# Substitutions in a minibinder against the acetate operon repressor

The starting design was an 87-residue helical minibinder, and its target was the acetate operon repressor. Every structure and binding outcome here was computed, and none was measured.

Target sequence: MQNVLNTLRVLEELATRQPVGVAELARAMELPKSTVQRALGTLRTAGWIRQTGTPPTRWTLTTKALLVGRQATGELGLRDVAVPVMEELRRAVDETVHLAVPEGDRVVLVERLETAQPVRIVLPLGQHLSGHASANGKAILAARSPEAVDRYVADGLTRFTEATIDDPDALRAELAATHARGYALNEGEWRTDVAAVAAAILGPDGTPVASMSVNLPASRCDRKRLDDLGVHVRAAAREISAALGYEEPRTA

Starting binder: MSEEEREIERLARELRRAFRRKDRIIAAARRDPSKRSEAYRFLIEVYPVFRKLREYYFRRGSDEEFEELKRDFLEVAWGVYDLLKLR

Here is the predicted structure of the unmutated complex.
């Protein structure tokens, strides 16, 4: 049991450090070198990793991780549709554009197209974001049923900053507003120096399968800029949703 | 007039009546933080009605009366957003 968990943790650490050797992994993970070597042997046998072929021995992921990950996200078609639209949006607004997918009560960043501006907001791929304190999360919650929102609220609303919405009625009101506007707003609710707008991407049945956001430093964002960005992100999200087979106007 | 059309007219009248209170509710919440919960609940109350109307008019094409209701709803939505920024 512990050996299985360690093996999975080695896979995760290897993914961020590759190409990487056993000694570096053992130090980073504070595990015995022999433990890490057994995990690497298991991962190689299972086809998840391979040697780079030059001494000293280093390891990298195989394409198995890509194939498995695409099954978990189910979005090969999503990315193919979304990326061109995201690129057009990034050019139009010149801020970093992120794509996120729901995972439990949070959202996970799966794609990013960066602005060339030197001062910018760029979030790591794989970053988990709060369902209620991020623009991506609120856009998704606003597209879900009232019952789903009730379940989310029941677990408590973690406060990240003084701006975080941690009152259930306040959150429900903002989600209603988000649904009506077609985009979510975030000014400092997760991190005080970050502003964002986001819109949900809907699948054919009208459920949110993703969200797309524009993230920028709060210092270059006022109310008018937020609204302008919101209109752009809403239009882009609608284009992607239509390409996935969604036909407005279904709401619940 | 169909049963659906009669229902939509009733909902529209209900929403118009509710919106007569919107400016007072938002202004009170700006002045007095203890009244902000009333503003949140007002938006929560009117939202399901507005959502039904929007879906109906999206399918059939909007009219001036619905466009006015939409403007009123968005005014409430932006007002609540301003309250959430905590002045």
């Amino acid at each position: 049991m512990q050996n299985v968990l360690n093996t999975l943790r080695v896979l995760e650490e290897l993914a961020t450090r590759q190409p990487v050797g056993v000694a570096e992994l053992a130090r980073a993970m504070e595990l015995p070198k022999s433990t890490v070597q057994r995990a690497l042997g298991t991962l190689r046998t299972a086809g998840w990793i391979r040697q780079t072929g030059t001494p000293p021995t280093r390891w990298t992921l195989t394409t198995k991780a890509l194939l498995v990950g695409r099954q978990a996200t189910g979005e090969l078609g999503l990315r193919d549709v979304a990326v061109p639209v995201m690129e057009e949006l990034r050019r139009a607004v010149d801020e970093t554009v992120h794509l996120a997918v729901p995972e439990g009560d949070r959202v996970v960043l799966v794609e990013r197209l960066e602005t060339a501006q030197p001062v910018r907001i760029v979030l790591p791929l794989g970053q988990h974001l709060s369902g209620h304190a991020s623009a991506n999360g609120k856009a998704i919650l606003a597209a879900r049923s009232p019952e789903a929102v009730d379940r989310y609220v029941a677990d408590g609303l973690t406060r990240f900053t003084e701006a975080t919405i941690d009152d259930p009625d306040a959150l429900r009101a903002e989600l209603a507003a988000t649904h009506a506007r077609g985009y979510a707003l975030n000014e400092g609710e997760w991190r005080t120096d970050v502003a964002a707008v986001a819109a949900a991407i809907l699948g054919p049945d009208g459920t949110p399968v993703a969200s797309m956001s524009v993230n920028l430093p709060a210092s270059r964002c006022d109310r008018k800029r937020l609204d302008d960005l919101g209109v752009h992100v809403r239009a882009a999200a609608r284009e992607i949703s239509a390409a996935l087979g969604y036909e407005e106007p279904r709401t619940a | 007039m169909s049963e659906e059309e009669r229902e939509i007219e009733r909902l529209a009248r209900e929403l118009r009546r509710a919106f007569r209170r919107k400016d007072r509710i938002i202004a009170a919440a700006r002045r007095d933080p203890s009244k902000r919960s009333e503003a949140y609940r007002f938006l929560i109350e009117v939202y399901p009605v507005f959502r039904k109307l929007r879906e109906y008019y999206f399918r059939r094409g909007s009219d001036e009366e619905f466009e006015e209701l939409k403007r009123d709803f968005l005014e409430v939505a932006w007002g609540v957003y301003d309250l959430l920024k905590l002045r």

The binder lay with its second and third helices against a target helix rich in alanine. From helix 2, Y40, L43, I44 and Y47 covered the target's D169 to H179 stretch, while R54 hydrogen-bonded to H179. From helix 3, F73, L74 and A77 met the target's A177, A180 and R181, and W78, Y81, D82 and K85 reached a patch around its L185, E187 and R223.

Each step was built on, and compared with, the best design so far, called the reference.

## Step 1: K85->Y

The K85->Y variant was predicted to bind less strongly. The lysine on helix 3 had formed a salt bridge with the target's E187, and with tyrosine the binder could not be placed reliably. Losing the charge pair was a plausible cause. K85 stayed.

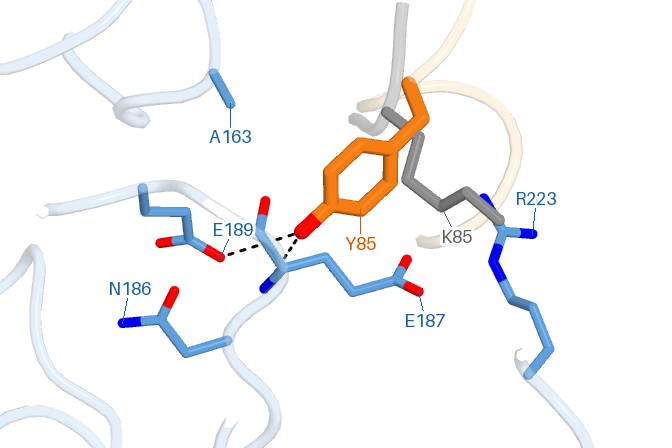
K85->Y near target A163, N186, E187, E189 and R223, with the old side chain gray, the new one orange and target residues blue. Here and below, any dashes link polar atoms that lie close in one sampled model; the description keeps to bonds found in a majority of the models.

## Step 2: Y40->L

Y40->L appeared to impair modelled binding. The tyrosine on helix 2 had rested on the target's D169, A170 and A173, whereas the leucine variant had no well-defined position. Leucine may have covered this shallow surface less well than a broad ring, and it was dropped.

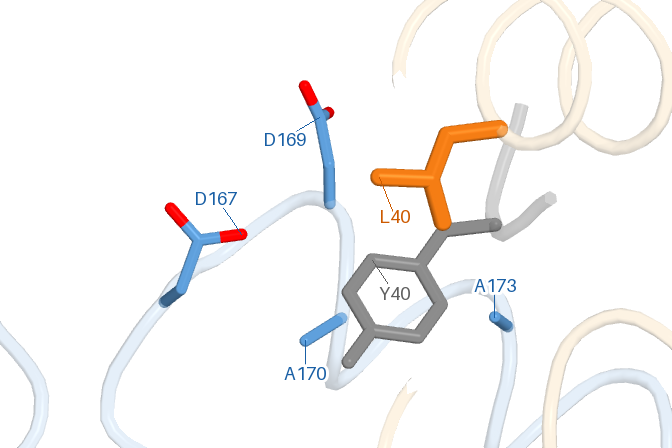
Y40->L beside target D167, D169, A170 and A173.

## Step 3: Y40->H

Per the model, Y40->H probably impaired recognition of the target. Histidine offered a ring for the same patch, yet the binder's placement was again uncertain. A smaller, more polar ring seemed a poor substitute, and Y40 remained.

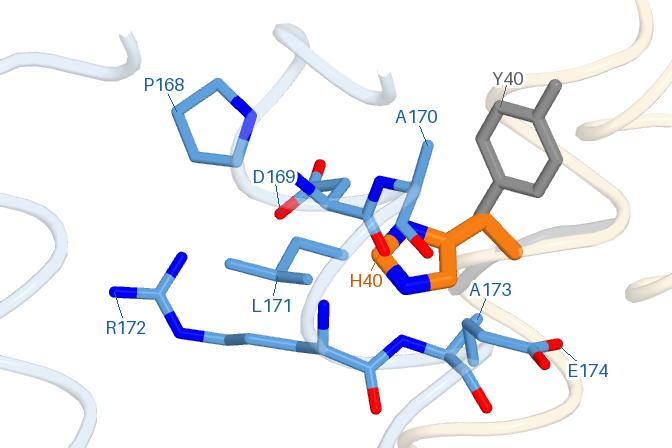
Y40->H laid onto the earlier design's pose, beside target residues P168 to E174.

## Step 4: Y40->V and F58->I

Carrying Y40->V and F58->I, the binder was expected to attach less firmly. Both substitutions removed rings from helix 2, one from the target's A170 patch and one from its E248 and P249. No dependable complex emerged. The result fitted the other Y40 variants, though isoleucine could have contributed, and neither was kept.

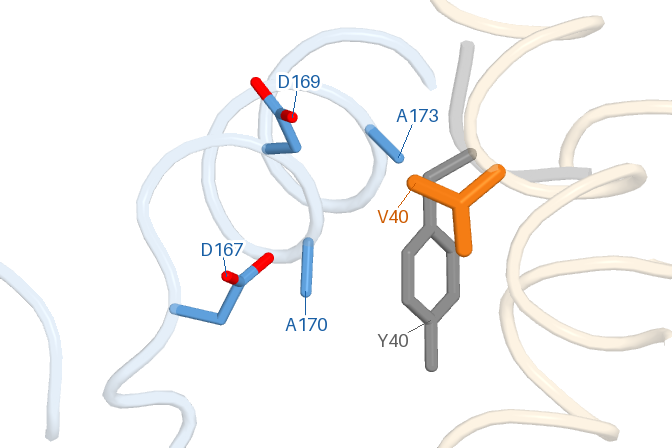
Y40->V beside target D167, D169, A170 and A173.

## Step 5: F58->E

The bottom line on F58->E was greatly improved predicted binding. Phenylalanine had leaned on the target's E248 and P249, while glutamate only grazed P249 and R250. The binder's R54 also gained a hydrogen bond to the backbone of target A180.

An acid may have suited the nearby arginine, or removing the ring may have let helix 2 settle better. This variant became the reference.

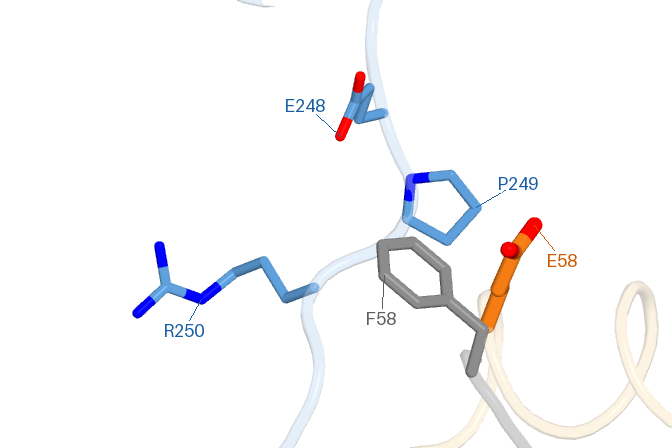
F58->E near target E248, P249 and R250.

## Step 6: L84->F

The L84->F variant was predicted to bind far less strongly. In the reference, this helix 3 leucine touched the target's I165 and E174. Phenylalanine kept both and added A170, so the contacts alone did not explain the loss. The rigid ring may have been too bulky, and it was discarded.

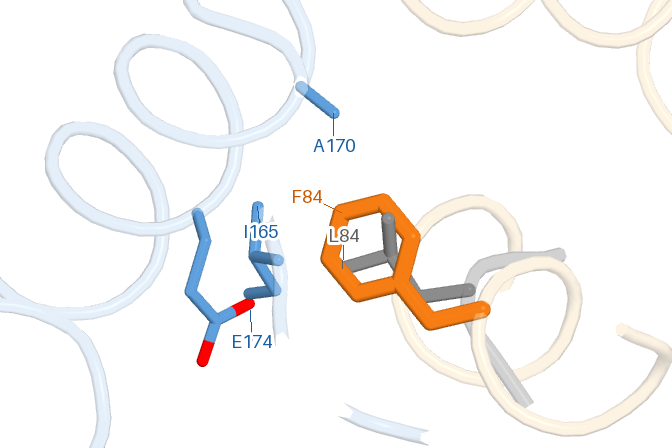
L84->F with target I165, A170 and E174.

## Step 7: R54->Q and F73->Y

R54->Q with F73->Y appeared to impair computed binding severely. R54 had hydrogen-bonded to the target backbone at H179 and A180, and F73 had sat against A180. The variant found no convincing placement.

Glutamine's shorter reach could have cost those bonds, or tyrosine's hydroxyl could have suited the nonpolar contact poorly. The two effects could not be separated, and the reference stood.

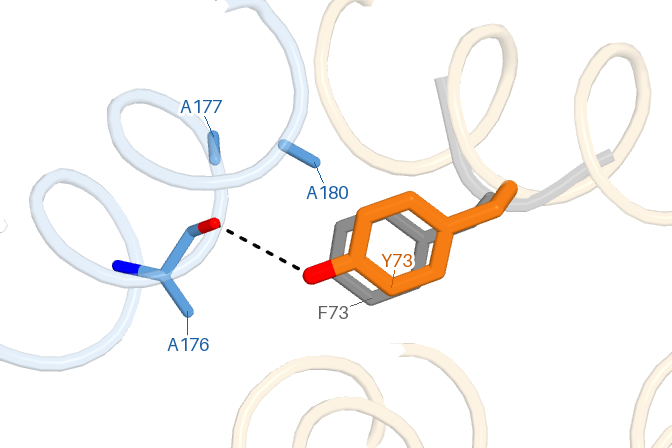
F73->Y near target A176, A177 and A180.

## Step 8: Y81->E

Per the model, Y81->E probably impaired recognition by a wide margin. This helix 3 tyrosine had lain against the target's L185 and hydrogen-bonded to E187. With glutamate, the arrangement of the complex was unresolved. Losing the ring and bringing an acid toward E187 were both likely penalties, so Y81 stayed.

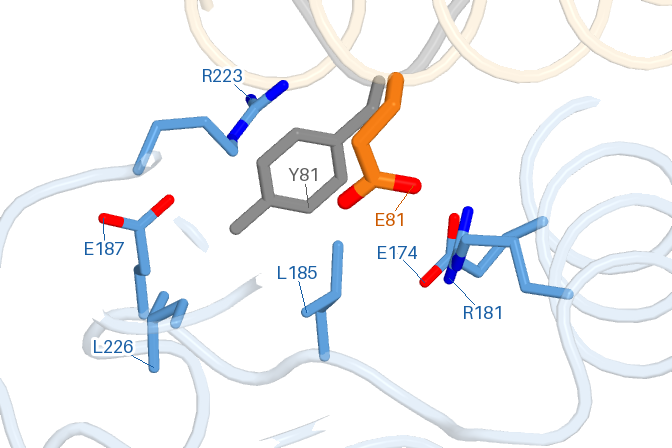
Y81->E among target E174, R181, L185, E187, R223 and L226.

## Step 9: I44->V and Y47->F

Carrying I44->V and Y47->F, the binder was expected to attach much less firmly. On helix 2, I44 had contacted the target's D169, R172 and A173, and Y47 its A176 and H179. Trimming just a carbon and a hydroxyl left no trustworthy pose. Thinner packing may have mattered, but neither substitution was tested alone. Both were dropped.

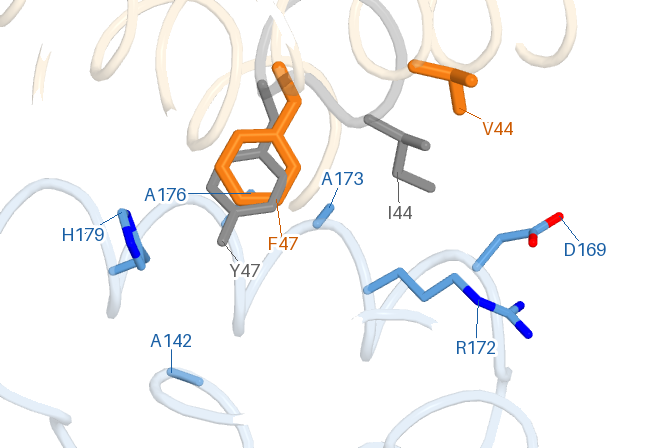
I44->V and Y47->F near target D169, R172, A173, A176 and H179.

## Step 10: F50->Y and V80->A

For F50->Y with V80->A, the bottom line was poorer predicted binding. F50 on helix 2 had packed against the target's A180, which tyrosine only brushed. On helix 3, alanine lost valine's faint contact with target A173. Both changes seemed to loosen coverage of the alanines, and neither was retained.

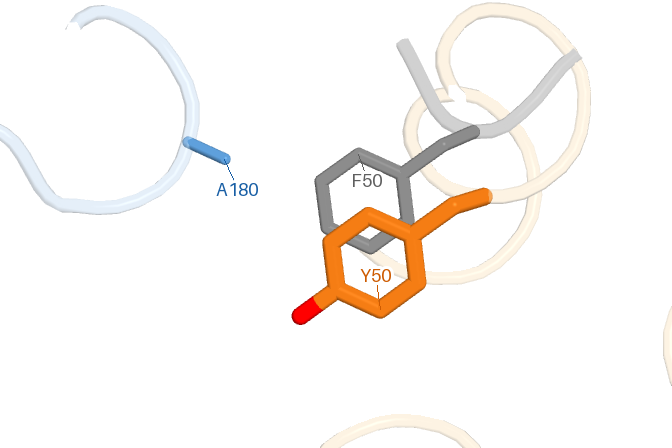
F50->Y beside target A180.

## Step 11: R51->Y and Y81->H

The variant with R51->Y and Y81->H was predicted to bind less strongly. Tyrosine at 51 rested on the target's H179, as arginine had, and histidine at 81 preserved both the L185 contact and the E187 hydrogen bond. With the same partners before and after, the contacts offered no explanation. The reference was unchanged.

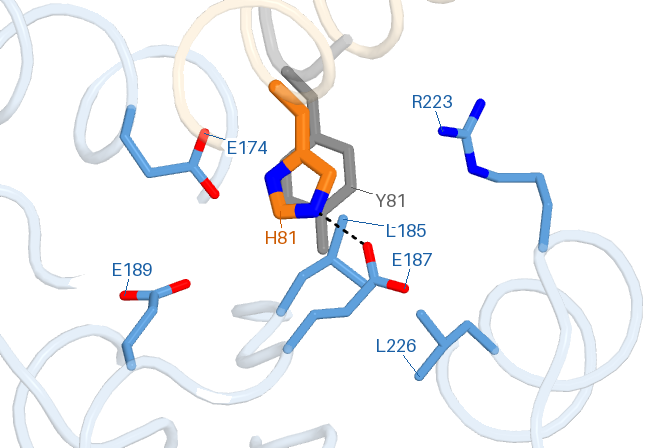
Y81->H among target E174, L185, E187, E189, R223 and L226.

## Step 12: L43->F and G61->F

L43->F with G61->F appeared to impair modelled binding greatly. L43 had sat on the target's A173, while G61, in a binder loop, had skimmed its A252. The variant could not be positioned with any certainty. A ring at 43 may have crowded the interface, or the loop may have needed glycine's flexibility. Both were set aside.

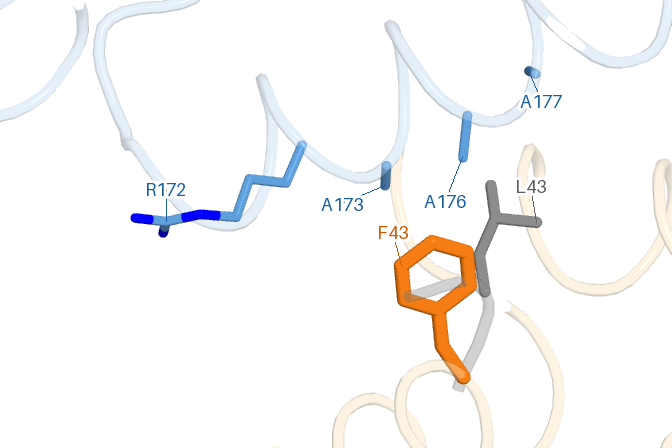
L43->F beside target R172, A173, A176 and A177.

## Step 13: Y57->M and R59->G

Per the model, Y57->M with R59->G probably left recognition about the same. Neither original helix 2 residue had a lasting target contact. Methionine made none either, and glycine only brushed the target's R250.

Elsewhere, the binder's E58 came near the like-charged target E248, and L84 lost its contact with I165. Positions 57 and 59 seemed peripheral, and the pair was not carried forward.

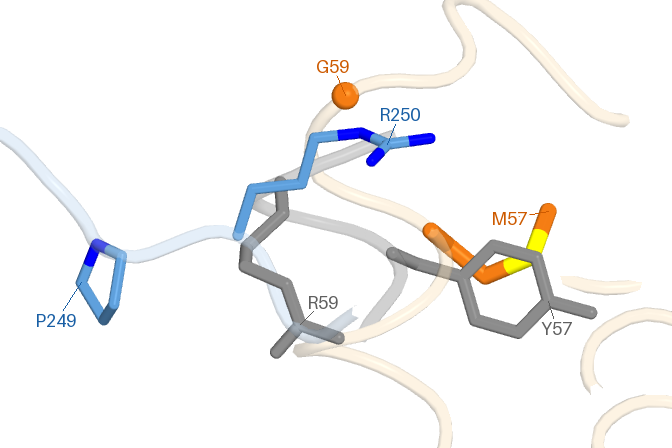
Y57->M and R59->G with target P249 and R250.

## Step 14: E58->D and L84->S

Carrying E58->D and L84->S, the binder was expected to attach much more firmly. Aspartate gave up the light touches on the target's P249 and R250, while serine kept I165 but released E174. The binder's Y81 now packed against E174 and hydrogen-bonded to the E187 backbone, and Y40 reached target D167. Binder residues A77 and W78 lost packing against A177 and D227, respectively.

A smaller residue at 84 may have made room for Y81, consistent with phenylalanine's poor showing, although aspartate's share was unknown. This variant became the reference.

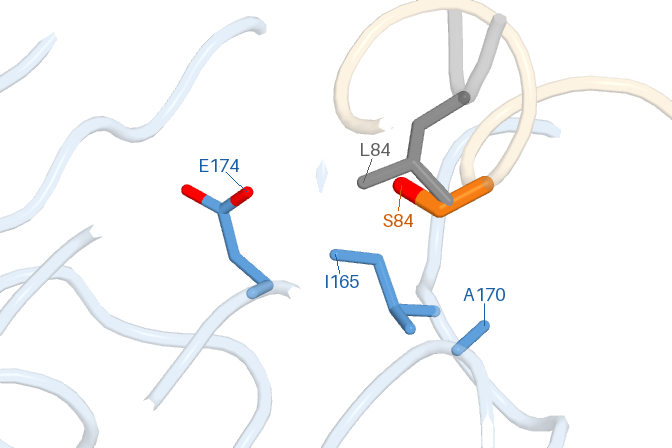
L84->S with target I165, A170 and E174.

## Step 15: Y47->S and R51->A

The bottom line on Y47->S with R51->A was much better predicted binding. Y47 had covered the target's A176, H179 and A180 and hydrogen-bonded to H179, whereas serine touched only A176. At 51, the contact moved from H179 to A180.

The binder's Y40 traded target D167 for A173, L43 gained A177, and E4 hydrogen-bonded to T251. Its K85 lost packing against E187, and R87 lost a salt bridge to E162. Shorter side chains may together have let helix 2 sit closer to the alanines. Both substitutions were kept.

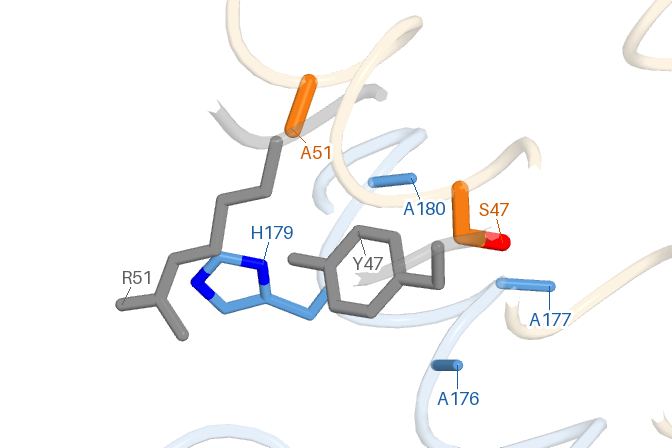
Y47->S and R51->A beside target A176, A177, H179 and A180.

## The resulting design

The best design overall carried Y47->S, R51->A, F58->D and L84->S. It was predicted to bind far better than the start, with a confidently modelled interface.

Final binder: MSEEEREIERLARELRRAFRRKDRIIAAARRDPSKRSEAYRFLIEVSPVFAKLREYYDRRGSDEEFEELKRDFLEVAWGVYDLSKLR

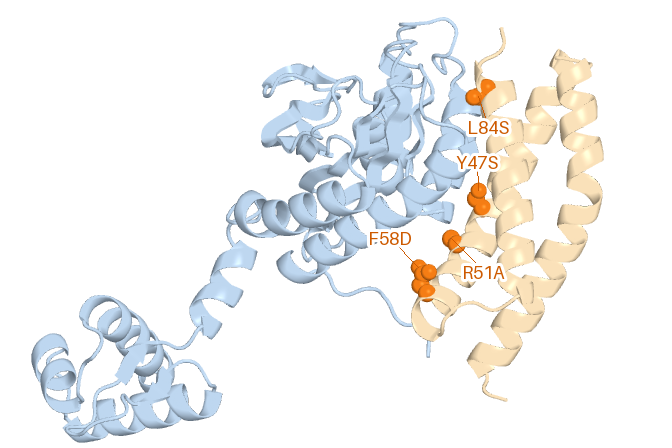
The whole final complex, with the target pale blue, the binder pale orange and side chains that differ from the start as orange spheres.

## What this target wants from a binder

The predictions favored close, largely nonpolar coverage of the target's A170, A173, A176, A177 and A180. The binder supplied it through rings at Y40, F50 and F73 and aliphatic side chains at L43 and I44, alongside the small pair S47 and A51. A small residue at 84, facing target I165, was also favored, though only tested alongside another substitution.

Polar contacts framed that core. The binder's R54 bonded to the target backbone at H179 and A180, and position 58 favored an acid, with D58 finally forming salt bridges to target R234 and R238. On helix 3, W78 lay against the target's L185 and L226, and D82 paired with its R223. Near target E187 and E189, the predictions preferred tyrosine at 81 and a positive charge at 85.

They argued against smaller replacements for Y40, an acid at 81, tyrosine at 85 and a bulky ring at 84. Paired substitutions also suggested caution about enlarging L43, shortening I44 or R54, and adding hydroxyls to F50 or F73. Across the series, how well a side chain fitted seemed to matter more than how many target residues it touched.